The target is a DUF4168 domain-containing protein from Bacteroidota, with the sequence: MTYKHKILTLLTSILIFSPAFSQNNPPPQKSPVEIAAEQADRLQIDLKLNDYQTFLADSVLQANIAGVTQEFERMRAGGMQNPDSYREVQNKWRIKTEEAFEKFMTTEQFDRYLRISGVSAKDRKKRLEKKEGVK

The starting design is a 90-residue minibinder with the sequence: MTEKEKGVVKGLERSVERLIAIHKRKGEVSEEEIQIFINRIAEQAGMSGISLSELKKLMRGSKKLQKIIKLLKESGQTEAYNKLHNFIYA

Structure prediction before any mutation:
């Protein structure tokens, strides 16, 4: 009984000596602050944001990454495993991001943002009519 | 400094680079822009698990942060300078 337990333990130890670290091609491990900064830099290029608008976008993205992260950690600590709850959190913070960007971007910049985010031309038109007060 | 701490500092330093760029283009950085940056430091402390005191200590060693503080002082932006300097060094 005890003898077989020792043999199993020994065999497990032998299998650990694999070159697992060489299969460990690390994906870029970036902090939320670094991710937000890179996204803001990309938005600056894609939307032609000025430096102030880029600074605001960076701040909005950091706040939303922090909010999503905190909510996911709270859900894991509470034992939630429901994918619909994760999607709902992501949607909530996406909406918050859009609302914030709408406030400081021009109509043209915000239209481009919505387009690169996958929003249909029909839905962009409706959203932008409300922003401009056109109708 | 841990890898997590390095990543957080690096990202905050990119925010400082944006403040320096604003100052270069306009000759000033507003108190609102400084307050937004201060709030991000506090958020990062809460999110990353690095204490606010430790994160401030790490940022004091940042040459980029020292540069924006010096620019604010040299340009006579007393309120913005006091806001950032007092936050970091208090």

All structures and outcomes here are computed, and reflect predicted interface quality rather than any experiment.

The binder mutant Arg40Asp/Met47Glu underperforms the starting design in silico. In the starting binder's second helix, Arg40 forms a salt bridge with target Asp58 and a hydrogen bond to Ser59, while Met47 rests against target Pro32 and Ala66. The mutant cannot be placed reliably on the target, so its contacts are unknown. A carboxylate may be a poor replacement for methionine on a nonpolar patch, but the effects of the two substitutions cannot be separated. The starting design remains the current lead.

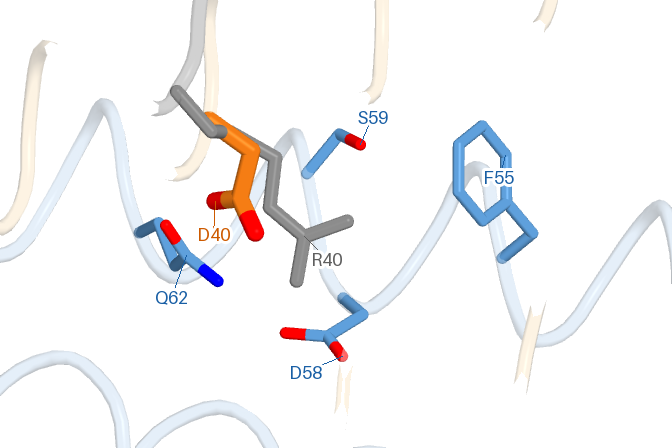
Arg40Asp laid onto the earlier pose, with the old side chain in gray, the new one in orange, and target Phe55, Asp58, Ser59 and Gln62 in blue. The close-ups each come from a single predicted structure, whose polar contacts are dashed; a bond that most other predictions lack is treated as absent in the text.

Arg14Leu with Arg18Asn, in the first helix, also underperforms the current lead. Both arginines pair with target Asp41, and Arg18 additionally reaches Asp58 and lies against Thr54 and Phe55. No dependable complex is predicted for the mutant, plausibly because neither replacement offers a positive charge to this acidic surface.

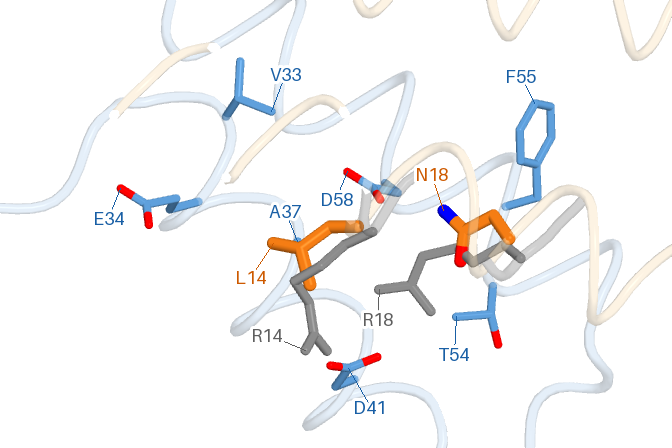
Arg14Leu and Arg18Asn laid onto the earlier pose, near target Ala37, Asp41, Phe55 and Asp58.

Combining Ile36Met and Arg40Glu gives a mutant that underperforms in silico. Binder Ile36 normally sits against the ring of target Phe55, one helical turn from Arg40. The pair exchanges a branched side chain for a more flexible one and reverses a charge near target Asp58. The resulting binding mode is uncertain, so contacts cannot show which change matters.

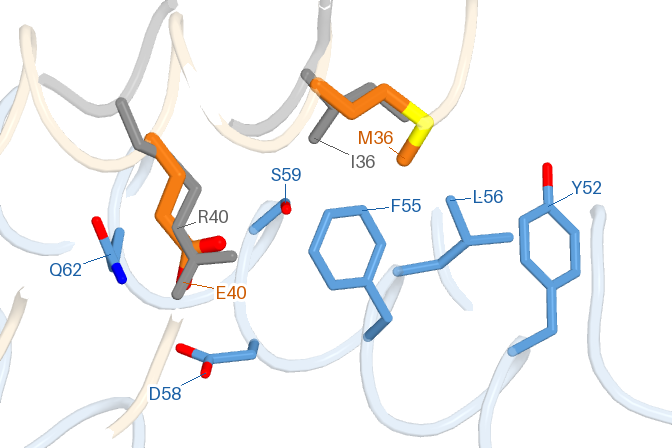
Ile36Met and Arg40Glu laid onto the earlier pose, near target Phe55, Asp58, Ser59 and Gln62.

Arg14Lys outperforms the current lead by a wide margin in silico and is carried forward. Like the arginine, this first-helix lysine lies against target Ala37 and forms a salt bridge with Asp41. Its smaller charged group may fit the site more easily, although the unchanged contacts do not explain so large a gain.

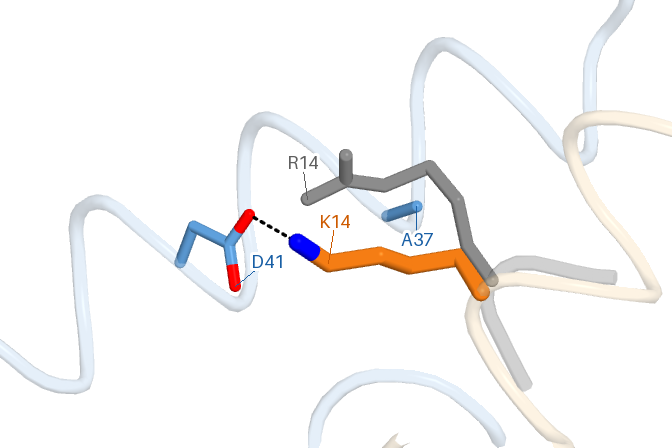
Arg14Lys with target Ala37 and Asp41.

Ala21Ser, made on the Lys14 background, greatly underperforms the current lead. The alanine methyl group in the first helix rests on target Asp51, whereas serine forms a hydrogen bond to that residue. A hydroxyl must give up contact with water to make such a bond, and here the exchange may be worth less than the simple packing it replaces.

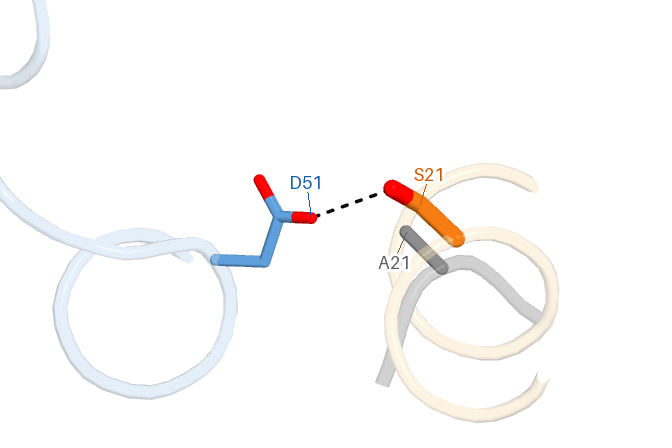
Ala21Ser with target Asp51.

With Arg25Ser and Ala90Ser, the binder outperforms the current lead in silico, and both substitutions are kept. Arg25, late in the first helix, forms a salt bridge with target Asp51, which the serine only grazes. Position 90, at the binder's C-terminus, has no persistent target contact before or after. The salt bridge therefore appears dispensable, though the contacts neither explain the gain nor assign it to one substitution.

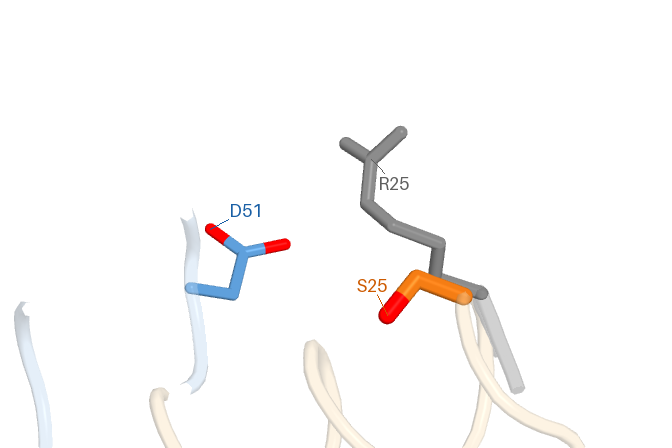
Arg25Ser with target Asp51.

The single mutant Arg18Gln underperforms severely. In the current lead, Arg18 bridges target Asp41 and Asp58, donates a hydrogen bond to the Ala37 backbone, and lies along Thr54, Phe55 and Asp58. Glutamine can still donate hydrogen bonds, but it is shorter and neutral, and the mutant has no reliable predicted placement. This suggests that the interface depends on the reach and charge of this arginine.

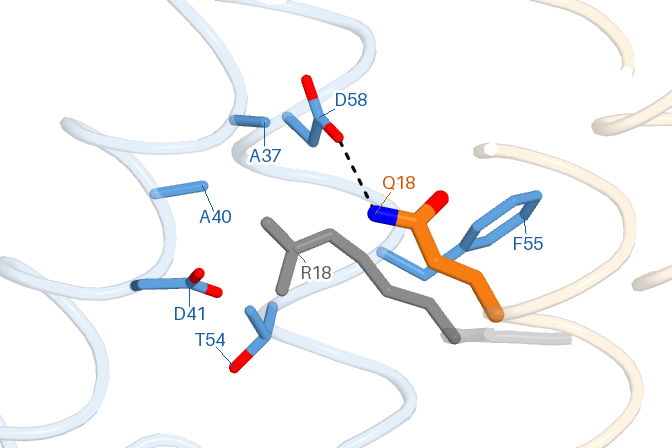
Arg18Gln with target Ala37, Asp41, Thr54, Phe55 and Asp58.

Gly7Ala paired with Glu43Val underperforms the current lead by a large margin. Gly7, early in the first helix, makes a backbone hydrogen bond to target Ser31, while alanine only brushes Ser31, Val33 and Glu34. In the second helix, Glu43 lightly touches target Gln62, Ala63 and Ala66, and valine retains just a slight contact with Ala66. A new hydrogen bond from binder Gln44 to target Gln62 evidently does not compensate for these changes.

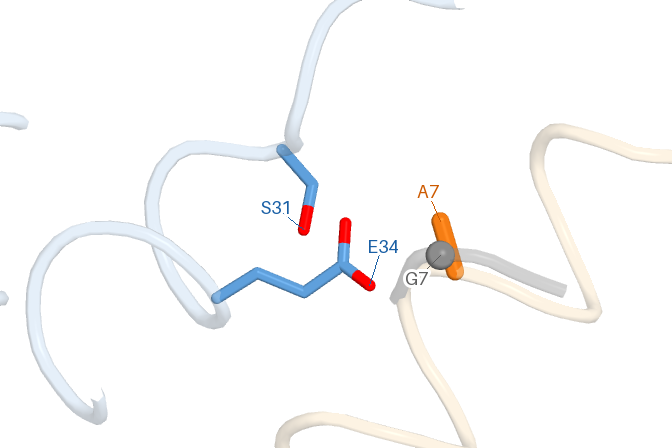
Gly7Ala with target Ser31 and Glu34.

The first-helix mutant Gly11Ala/Lys14Ile heavily underperforms in silico. Ala11 settles against target Val33, which glycine scarcely reaches, and Ile14 covers Val33 and Ala37 but gives up the salt bridge to Asp41. Other contacts shift too: binder Lys10 gains a salt bridge to target Glu34, for example, while Gly7 loses its bond to target Ser31 and Arg18 its contact with target Thr54. The added nonpolar bulk may displace the helix, or the lost charge may loosen it.

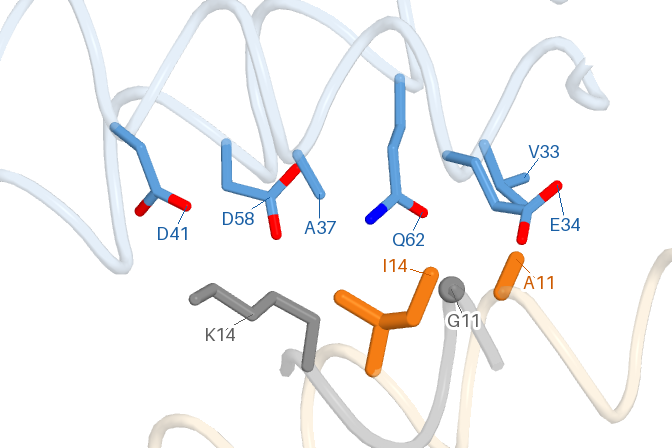
Gly11Ala and Lys14Ile with target Val33, Glu34, Ala37 and Asp41.

When Gly7Tyr is combined with Glu33Met, the mutant greatly underperforms the current lead. Tyr7 preserves the backbone bond to target Ser31 and adds packing on Gln29, and Met33 in the second helix meets target Tyr52 and Phe55 as glutamate does. The losses lie elsewhere, as binder Ala21 leaves target Asp51 and binder Ile22 leaves target Tyr52 and Phe55. One possible reading is that the substitutions are accommodated locally at the expense of the far end of the first helix.

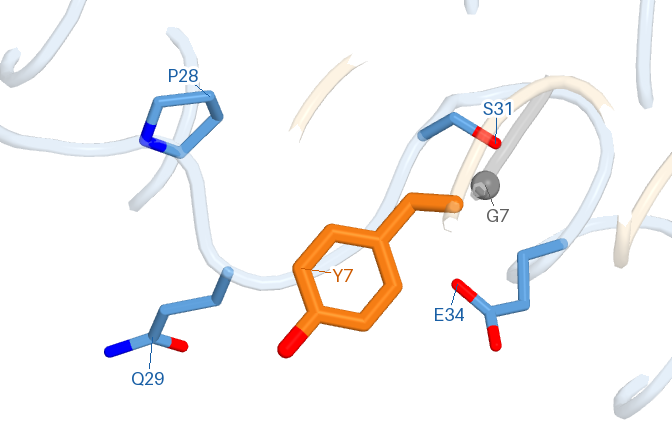
Gly7Tyr with target Pro28, Gln29, Ser31 and Glu34.

Lys14Phe together with Leu19Glu underperforms drastically in silico. In the current lead, Lys14 pairs with target Asp41 and Leu19 lies against target Phe55. The substitutions would present an aromatic ring to a carboxylate and a carboxylate to an aromatic ring. Either mismatch could explain why no well-defined complex is predicted.

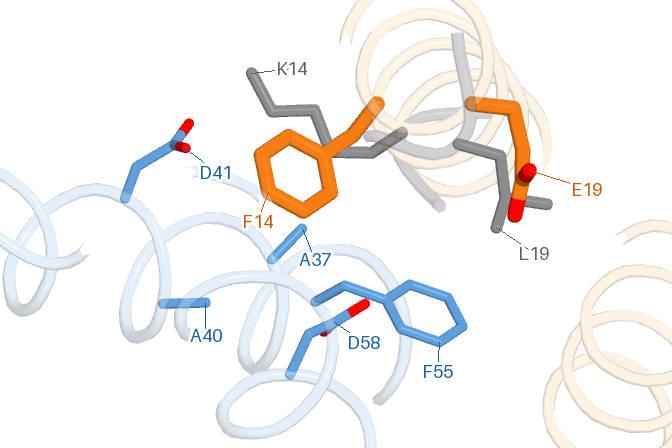
Lys14Phe and Leu19Glu with target Ala37, Asp41, Phe55 and Asp58.

A mutant carrying Ala21Asn and Phe37Val underperforms the current lead. Asn21 still rests on target Asp51, and Val37 in the second helix makes fuller contact with target Phe55 than the phenylalanine does. Binder Arg18, however, loses its packing on target Thr54. A polar residue may be unwelcome at position 21, as Ala21Ser suggests, but this pair does not isolate that effect.

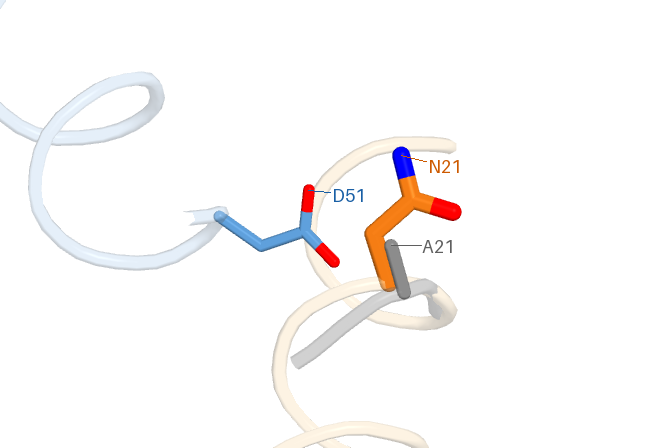
Ala21Asn with target Asp51.

Gly7Ala with Gln44Tyr underperforms by a wide margin in silico. Tyr44, in the second helix, keeps the glutamine's contact with target Val33 and adds packing and a hydrogen bond to Gln62. Ala7 again lacks the backbone bond to target Ser31. The recurrence casts suspicion on position 7, although a cost from the bulky tyrosine is not excluded.

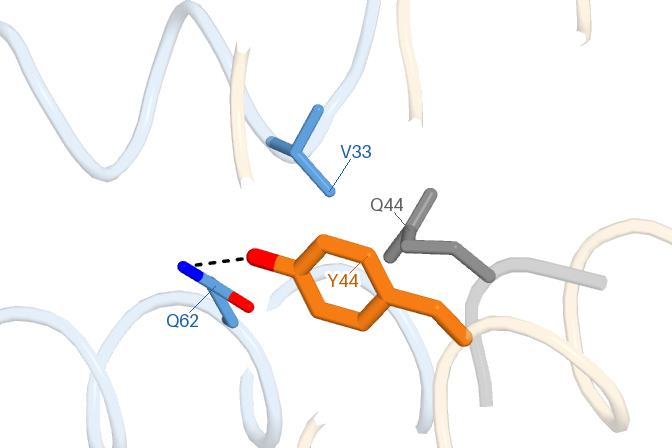
Gln44Tyr with target Val33 and Gln62.

The double substitution Gly7Ala/Arg40Ala also greatly underperforms. In the current lead, Gly7 bonds to target Ser31, while Arg40 lies against target Ser59 and Gln62 without the salt bridge seen in the starting design. The mutant adds a methyl group at one site and removes most of a side chain at the other. Its position on the target is too uncertain for contacts to be read.

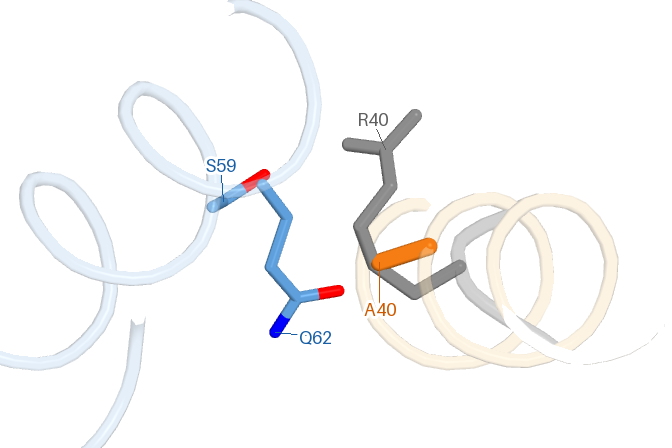
Arg40Ala laid onto the earlier pose, near target Ser59 and Gln62.

On its own, Gly7Ala underperforms the current lead by a large margin. The backbone hydrogen bond to target Ser31 gives way to glancing contacts with Ser31, Val33 and Glu34. This substitution could thus suffice to explain the paired mutants that contain it, leaving their other substitutions unjudged. Since the Tyr7 mutant keeps the bond and still fares badly, the advantage of glycine may lie in the close approach it allows as much as in the bond itself.

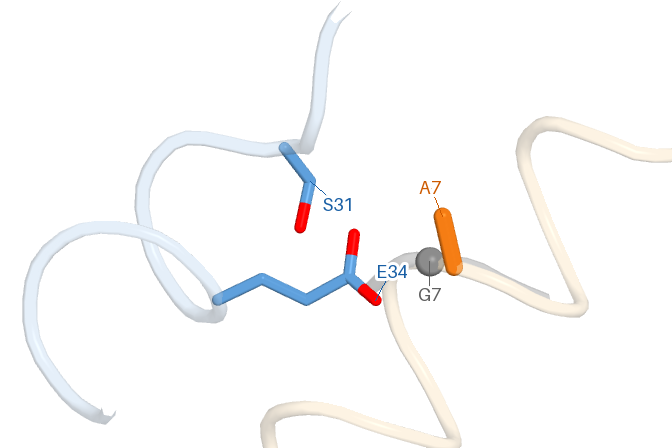
Gly7Ala beside target Ser31 and Glu34.

Glu33Ala and Arg40Asp, both in the second helix, together outperform the current lead in silico and are carried forward. Ala33 only skims target Tyr52 and Phe55, against which the glutamate packs. Asp40 maintains contact with target Ser59 and Gln62 and adds a hydrogen bond to Ser59. Binder Val8, Phe37 and Glu43 also gain packing on target Val33, Phe55 and Ala63, respectively. Shorter side chains may let the helices seat more closely, though neither substitution can be credited alone. Aspartate is clearly acceptable at position 40 in this setting, so the earlier Arg40Asp/Met47Glu result may reflect Glu47 or the different background.

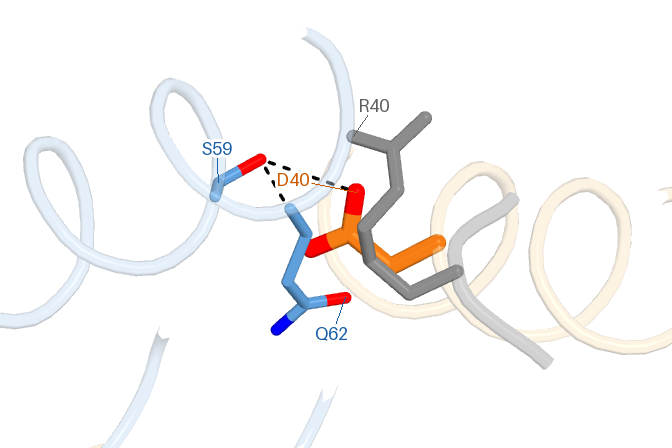
Arg40Asp with target Ser59 and Gln62.

Ser15Tyr roughly matches the current lead in silico and is not adopted. The first-helix serine forms a hydrogen bond to target Gln62, whereas tyrosine spreads across Phe55, Asp58, Ser59 and Gln62. Binder Ser25 gains a hydrogen bond to target Asp51, and Ala33 gains packing on target Phe55. Meanwhile, binder Asp40 loses its packing on target Ser59 and Gln62, as does Glu43 on target Ala63. The gains and losses appear to cancel.

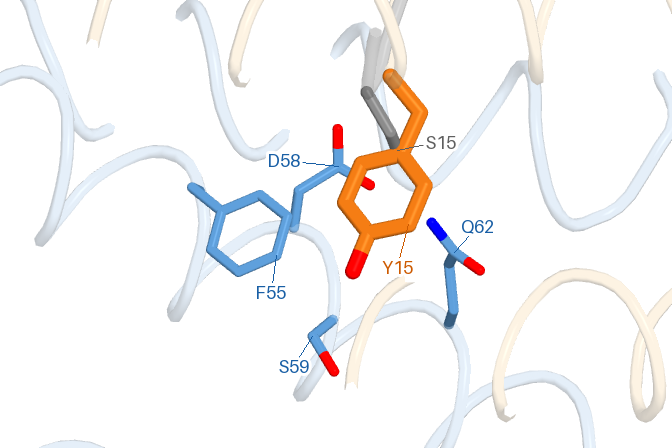
Ser15Tyr with target Phe55, Asp58, Ser59 and Gln62.

The best design of the series carries Arg14Lys, Arg25Ser, Glu33Ala, Arg40Asp and Ala90Ser. It far outperforms the starting design in silico, and its interface is predicted with confidence. Its sequence is: MTEKEKGVVKGLEKSVERLIAIHKSKGEVSEEAIQIFINDIAEQAGMSGISLSELKKLMRGSKKLQKIIKLLKESGQTEAYNKLHNFIYS

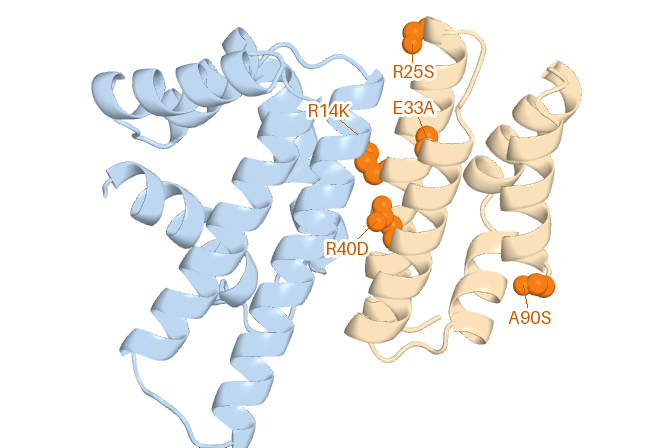
The whole final complex, with the target in pale blue, the binder in pale orange, and the side chains that differ from the start as orange spheres.

Against this target, the predictions favor a binder whose first helix presents positive charge to target Asp41 and Asp58. Single substitutions support arginine over glutamine at position 18 and lysine over arginine at position 14. Nonpolar residues supply much of the remaining modelled interface. Binder Leu19, Ile22, Ile36 and Phe37 surround target Phe55; binder Val8 and Leu12, joined by Gln44, cover target Val33; and binder Met47 lies against target Pro32, Ala66 and Thr69. These roles are inferred mainly from the structure, since none of these positions is varied alone.

Elsewhere the predictions favor small side chains: glycine at position 7, beside target Ser31, and alanine at position 21, against target Asp51. Ser25, Ala33 and Asp40 fit the same pattern, with support only from paired substitutions, and position 15 accepts serine or tyrosine. They disfavor added bulk at position 7, polar groups at 21 and loss of the charge at 18. Hydrophobic residues at 14 and acidic ones at 19 or 47 are also best avoided, on the weaker evidence of double mutants. An extra hydrogen bond or a larger contact patch does not by itself improve predicted binding, and each is best judged by what happens across the rest of the interface.